Designing a minibinder against ribosomal protein uS10

The chemical problem at this site is to cover a surface of mixed character. On the target, the small ribosomal subunit protein uS10 from the Parcubacteria group, a helix lies beside a strand, and nonpolar side chains sit among charged residues and backbone groups. A binder has to bury the nonpolar parts without leaving polar atoms short of partners. All structures and binding changes here come from a computational model, and none is measured.

Target sequence: MPKAPLKLKRVSKPAIPKIPKAEEVTSHLRIRVRAYESKILDLSVKQIIDTALRYDAKVRGPMVLPTEIKKYTVNRAAFIYKNAREQFEMRIHKRLIDIMNPTPKIIESLTNLSLPSGVNIDVKLI

Starting binder, a helical design of 69 residues: DEEENRRRILRRFMRVFIEMIPRYFRRGVDSEEILRVLERFLKRRSPREYRRMRRLFRRVIREFEEEER

Each step makes substitutions in the parent sequence, meaning the best design so far, and is compared with it.

Step 1. With tyrosine in place of Val29, the binder is predicted to associate more readily than the parent sequence. In this binder loop, valine only grazes the target's Pro104, whereas tyrosine packs against it. Aromatic rings sit well against proline, which may explain the gain. Tyr29 is carried forward.

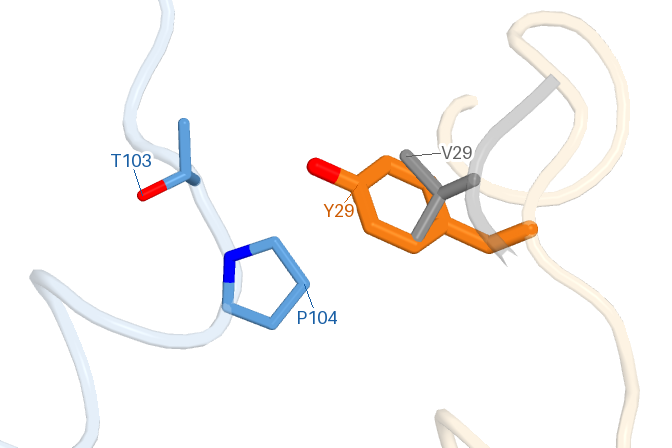
Tyrosine in place of Val29 near the target's Thr103 and Pro104, with the old side chain gray, the new one orange and target residues blue. In every panel, a dashed line is a polar contact in that particular model; the text goes by what most predictions agree on, which may be fewer bonds.

Step 2. Lysine in place of Met20 has a strongly negative effect on predicted binding. From the binder's first helix, methionine lies against the target's Ser27, Pro102 and Leu125; with lysine, no reliable bound arrangement emerges. Burying a charge on this largely nonpolar patch is probably too costly. Met20 stays.

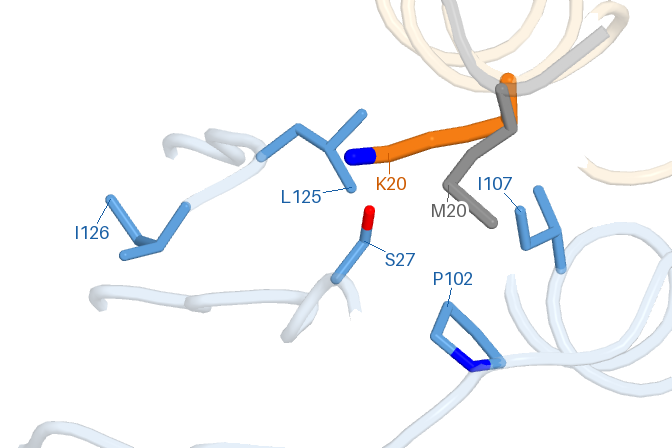
Lysine in place of Met20, overlaid on the earlier pose, with the target's Ser27, Pro102 and Leu125.

Step 3. Isoleucine in place of Phe17 falls far short of the parent sequence in the model. The ring covers the target's Pro104 and Ile107, and without it the binder cannot be placed with confidence. Isoleucine is also hydrophobic, so reach and flat shape seem to matter. Phe17 stays.

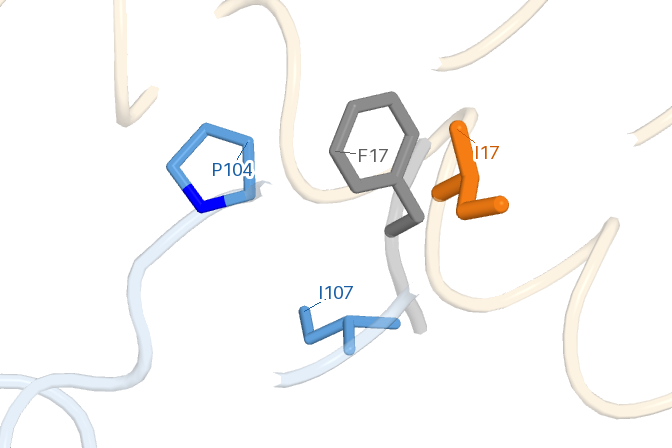
Isoleucine in place of Phe17, overlaid on the earlier pose, with the target's Pro104 and Ile107.

Step 4. Tryptophan in place of Tyr24 gives stronger predicted binding. Both rings hydrogen-bond to the backbone of the target's Pro102 and rest on Thr103 and Pro104. Tryptophan gives up a backbone bond to Thr103 and packing on Pro102, but reaches Ile107. That nonpolar coverage may outweigh the losses, although contacts also change elsewhere: the binder's Arg44, for example, loses its hydrogen bonds. Trp24 is kept.

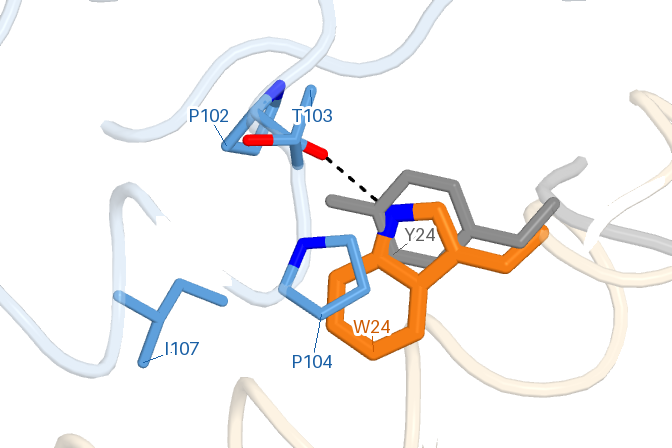
Tryptophan in place of Tyr24, with the old binder overlaid on the new pose, beside the target's Pro102, Thr103, Pro104 and Ile107.

Step 5. With glutamine in place of Arg12 and glutamate in place of Arg58, predicted binding is about unchanged. Binder position 12 trades a salt bridge with the target's Asp122 for hydrogen bonds to the backbone of Ile121 and Val123, apparently an even exchange. Position 58, in the third helix, makes no lasting contact. Neither substitution is kept.

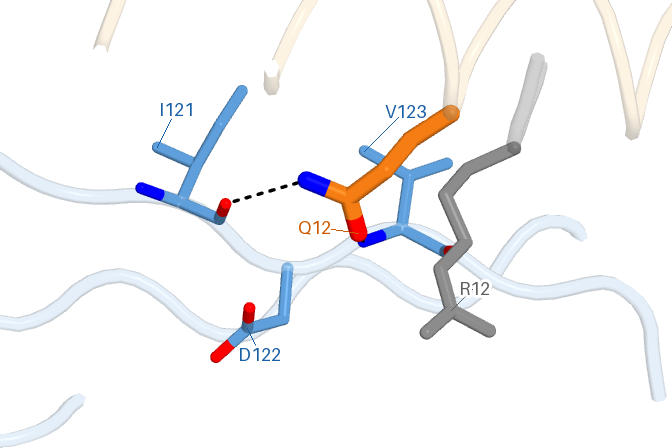
Glutamine in place of Arg12, with the target's Ile121, Asp122 and Val123.

Step 6. In this binder, isoleucine in place of Phe41 boosts predicted binding. Both side chains reach from the second helix to the target's Glu108 and Thr111, so these contacts do not explain the gain. The smaller residue may let the helices settle better: the pose shifts, and the binder's Leu10 meets Thr111 while Val37 leaves Glu108. Ile41 is carried forward.

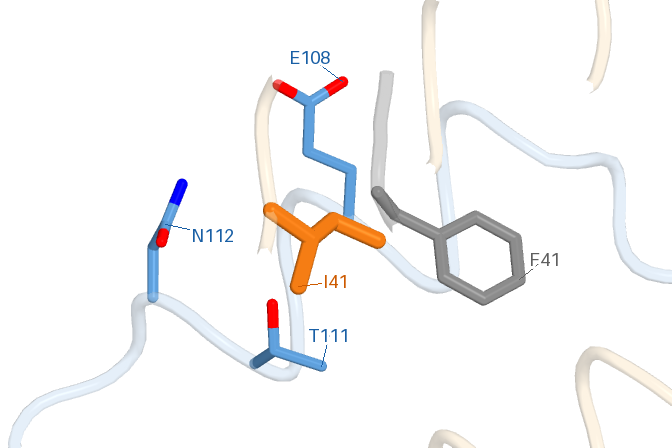
Isoleucine in place of Phe41, with the target's Glu108, Thr111 and Asn112.

Step 7. With lysine in place of Arg44, the binder is expected to associate about as readily as before. Neither side chain holds a steady contact with the target, and the charge is conserved. The parent sequence stands.

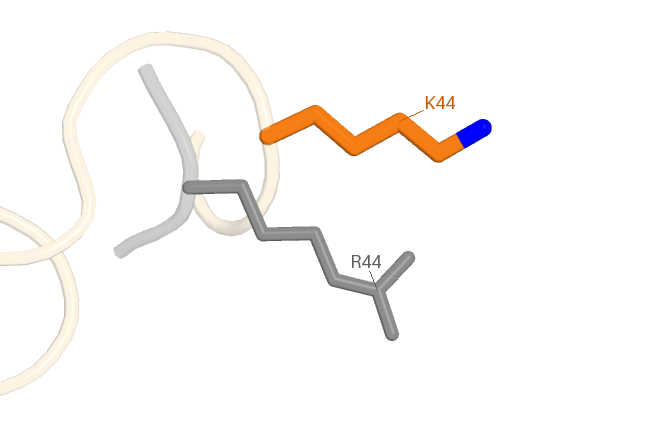
Lysine in place of Arg44, with no target residue near enough to draw.

Step 8. The effect of valine in place of Arg23 on computed binding is neutral. Arginine lies against the target's Ser27, which valine hardly reaches. The pose shifts and the binder's Val37 regains Glu108, so the lost contact is either minor or offset. Arg23 stays.

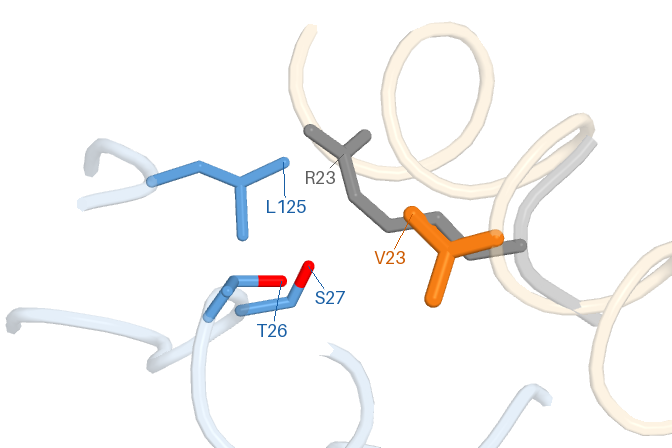
Valine in place of Arg23, with the target's Thr26, Ser27 and Leu125.

Step 9. Aspartate in place of Glu2, together with aspartate in place of Glu68, roughly matches the parent sequence in the model. Binder position 2 goes from touching the target's Ser117 to hydrogen-bonding with it, while position 68 stays clear of the interface. An exposed hydrogen bond competes with water and may add little. Neither is kept.

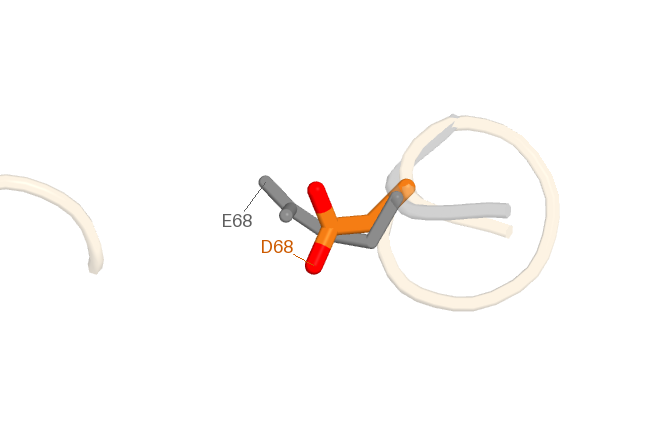
Aspartate in place of Glu68, with the old binder overlaid on the new pose and no target residue in range.

Step 10. Phenylalanine in place of Asn5 and lysine in place of Arg12 give roughly equivalent predicted binding. Asparagine only brushes the target's Val119, whereas the ring lies on Pro116, Ser117 and Val119. Lysine keeps the Asp122 salt bridge and adds hydrogen bonds to Asn120 and the Ile121 backbone. The pose shifts, yet the added contacts bring no clear benefit, and the parent sequence stands.

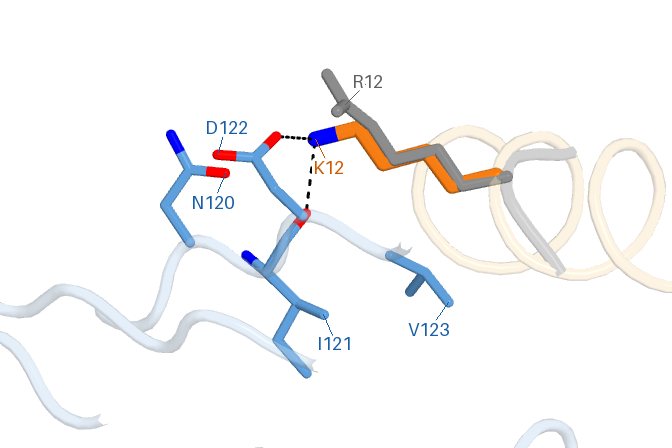
Lysine in place of Arg12, with the target's Asn120, Ile121, Asp122 and Val123.

Step 11. With phenylalanine in place of Val16 and tryptophan in place of Arg40, predicted binding deteriorates sharply, and no dependable pose is found. Valine had nestled against the target's Leu29, Val123, Lys124 and Leu125, and arginine had formed a salt bridge with Glu108. Crowding at the strand, loss of the charge pair, or both could be responsible. Both substitutions are discarded.

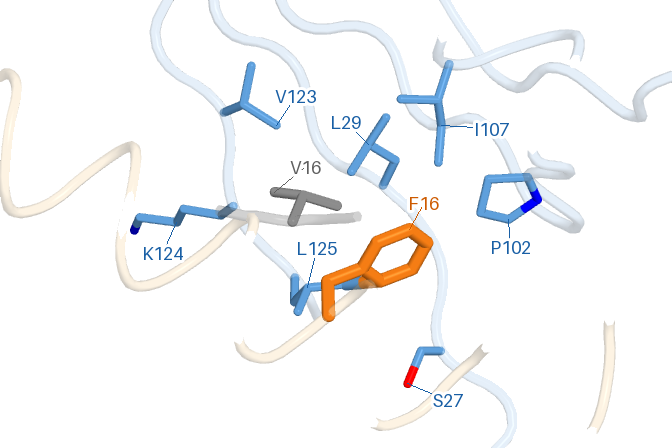
Phenylalanine in place of Val16, with the target's Leu29, Val123, Lys124 and Leu125.

Step 12. Histidine in place of Arg23, isoleucine in place of Trp24, phenylalanine in place of Val37 and histidine in place of Arg45 together greatly reduce predicted binding. The histidines preserve contacts with the target's Ser27 and Asn112, and Phe37 adds Lys105. Ile24, however, keeps only Pro104, losing Thr103, Ile107 and the Pro102 backbone bond. In the shifted pose, the binder's Phe17 also leaves Ile107. Losing tryptophan is the likeliest cause, though it is not tested alone. None is kept.

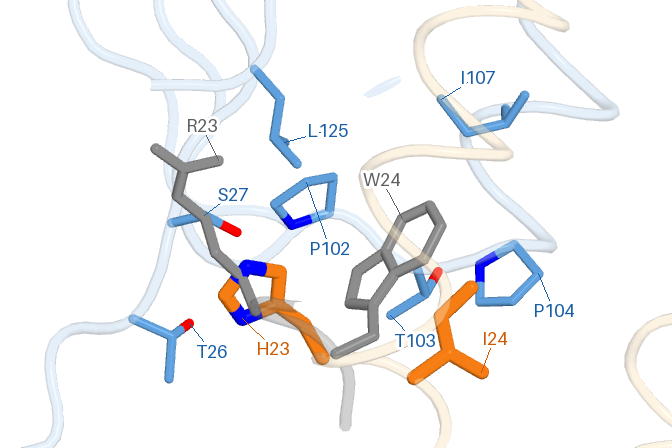
Isoleucine in place of Trp24 and histidine in place of Arg23, with the target's Ser27, Pro102, Thr103, Pro104 and Ile107.

Step 13. With alanine in place of Ser31, the binder is modelled to associate about as readily as the parent sequence. The pose moves, but this second-helix position has no persistent target contact either way. Ser31 stays.

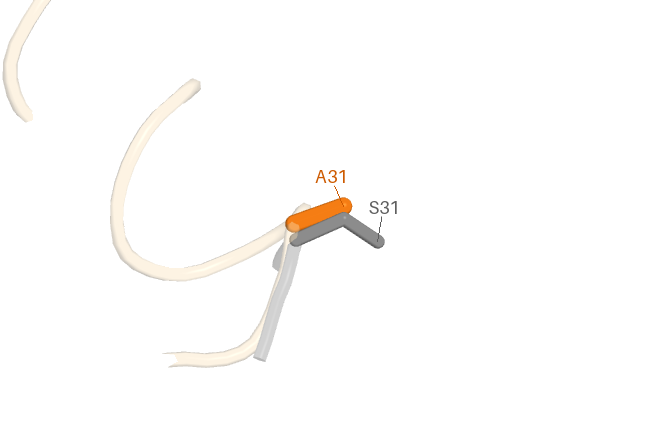
Alanine in place of Ser31, with no target residue close enough to show.

Step 14. Leucine in place of Phe13 has a neutral effect on predicted binding. It covers the same target residues as the ring: Ile107, Leu110, Thr111 and Val123. This patch between helix and strand seems to accept nonpolar bulk whether or not it is aromatic. Phe13 stays.

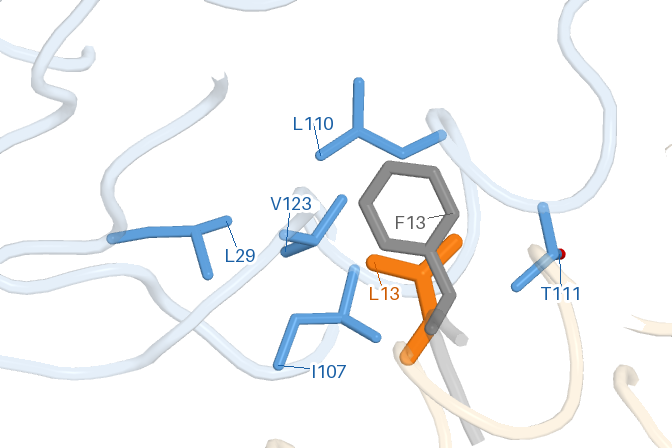
Leucine in place of Phe13, with the target's Ile107, Leu110, Thr111 and Val123.

Step 15. Arginine in place of Asn5, glutamine in place of Arg12, valine in place of Arg23 and glutamine in place of Arg27 together outperform the parent sequence in the model. Arg5 hydrogen-bonds to the target backbone at Leu115, Pro116 and Val119, where asparagine made little contact. Gln12 again swaps the salt bridge for backbone bonds, and Val23 moves to the target's Val25 and Thr26 as the pose shifts. Position 27, previously unengaged, bonds to Asn101 and the Val25 backbone. Gln12 and Val23 brought no gain earlier, which points to Arg5 or Gln27 without isolating either. All four are carried forward.

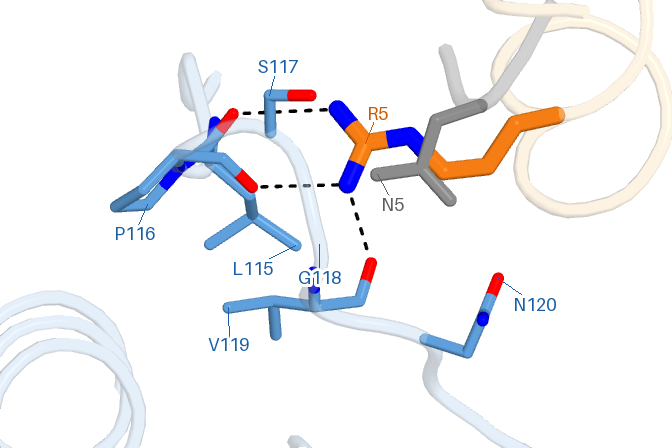
Arginine in place of Asn5, with the target's Leu115, Pro116, Val119 and Asn120.

Step 16. Histidine in place of Val16 and arginine in place of Phe25 give stronger computed binding. Histidine retains valine's packing on the target's Leu29, Val123, Lys124 and Leu125 and adds a hydrogen bond to the Val123 backbone. A ring that both packs and bonds plausibly suits a strand edge. Binder position 25 makes no steady contact, but the pose shifts, so an indirect contribution remains possible. Both are kept.

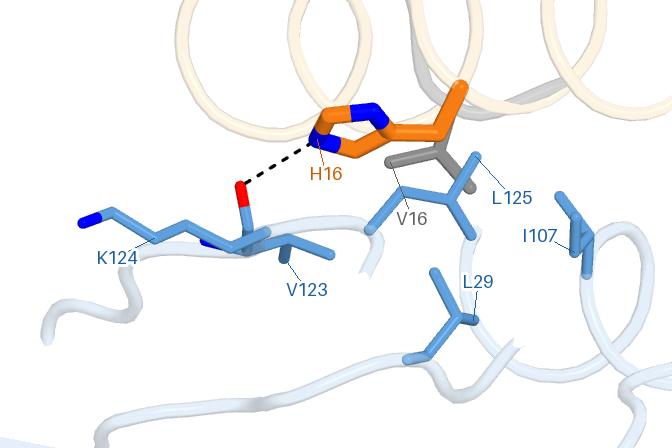
Histidine in place of Val16, with the target's Leu29, Val123, Lys124 and Leu125.

Step 17. With glutamine in place of Arg8, predicted binding persists about unchanged. Neither residue engages the target steadily in this pose, so the charge appears dispensable. The parent sequence stands.

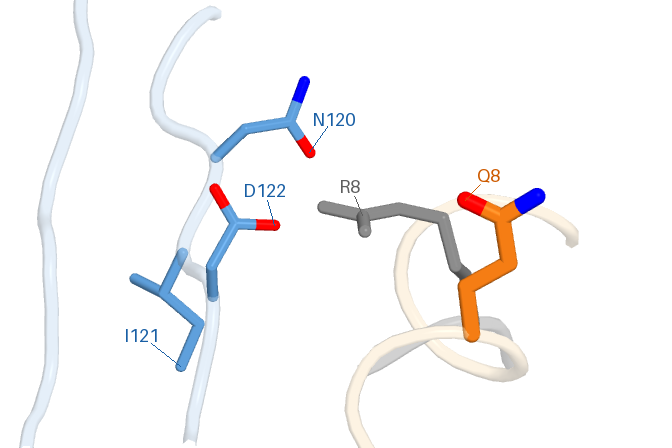
Glutamine in place of Arg8, with the target's Asn120, Ile121 and Asp122.

Step 18. Alanine in place of His16, serine in place of Arg26, glutamate in place of Arg36 and lysine in place of Arg44 together reduce predicted binding. Alanine loses the bond to the target's Val123 and only skims the surface histidine covered. Ser26 gives up the target's Glu24, Glu36 makes no steady contact, and Lys44 picks up Asn112. Underfilling position 16 is a reasonable explanation, though the substitutions are not separated. None is kept.

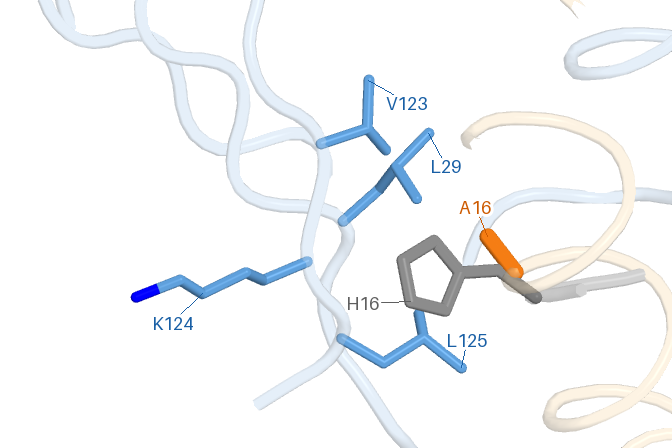
Alanine in place of His16, with the target's Leu29, Val123, Lys124 and Leu125.

Step 19. With isoleucine in place of Gln12, leucine in place of Phe13, isoleucine in place of Phe17 and threonine in place of Arg45, the binder is predicted to associate far less readily, and its pose becomes uncertain. Ile12 cannot make glutamine's bonds to the target's Ile121 and Val123, and Thr45 probably cannot reach Thr111 and Asn112 as arginine does. Leu13 was tolerated alone, whereas Ile17 alone was very damaging and could suffice here. All are discarded.

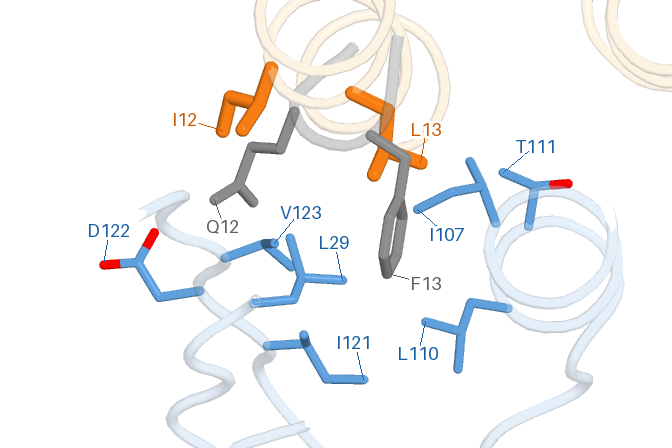
Leucine in place of Phe13 and isoleucine in place of Gln12, with the target's Ile107, Leu110, Thr111, Ile121 and Val123.

The best design overall comes from step 16. It has a confidently modelled interface and is predicted to bind far better than the starting binder.

Final sequence: DEEERRRRILRQFMRHFIEMIPVWRRQGYDSEEILRVLERILKRRSPREYRRMRRLFRRVIREFEEEER

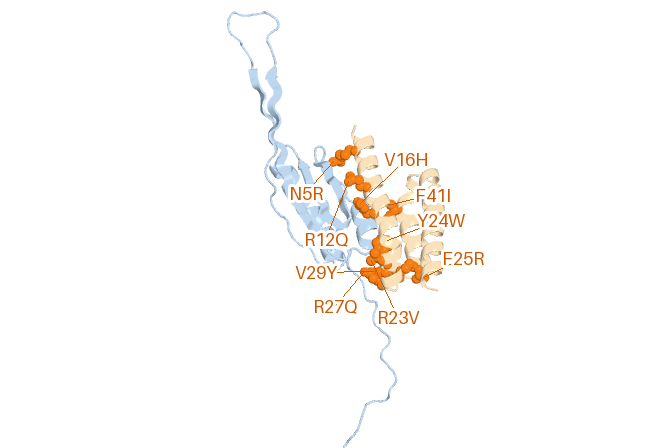
The whole final complex, with the target pale blue, the binder pale orange and side chains that differ from the start as orange spheres.

The predictions favor a nonpolar center on the binder's first helix: phenylalanine or leucine at 13, phenylalanine at 17 and methionine at 20, covering the target from Leu110 and Ile107 across to Leu125. Around the target's Pro104 they favor aromatic rings, with tryptophan at binder position 24 and tyrosine at 29. On the second helix, isoleucine is preferred to phenylalanine at 41, while Arg40 and Arg45 supply polar partners for the target's Glu108 and Asn112.

Along the target's strand and loops, the favored designs hydrogen-bond to the backbone through binder Arg5, Gln12 and His16, and to Asn101 through Gln27, although each arrives with other substitutions. The predictions argue against lysine at 20 and isoleucine at 17 and, less certainly, against isoleucine at 24, alanine at 16, and phenylalanine at 16 paired with tryptophan at 40.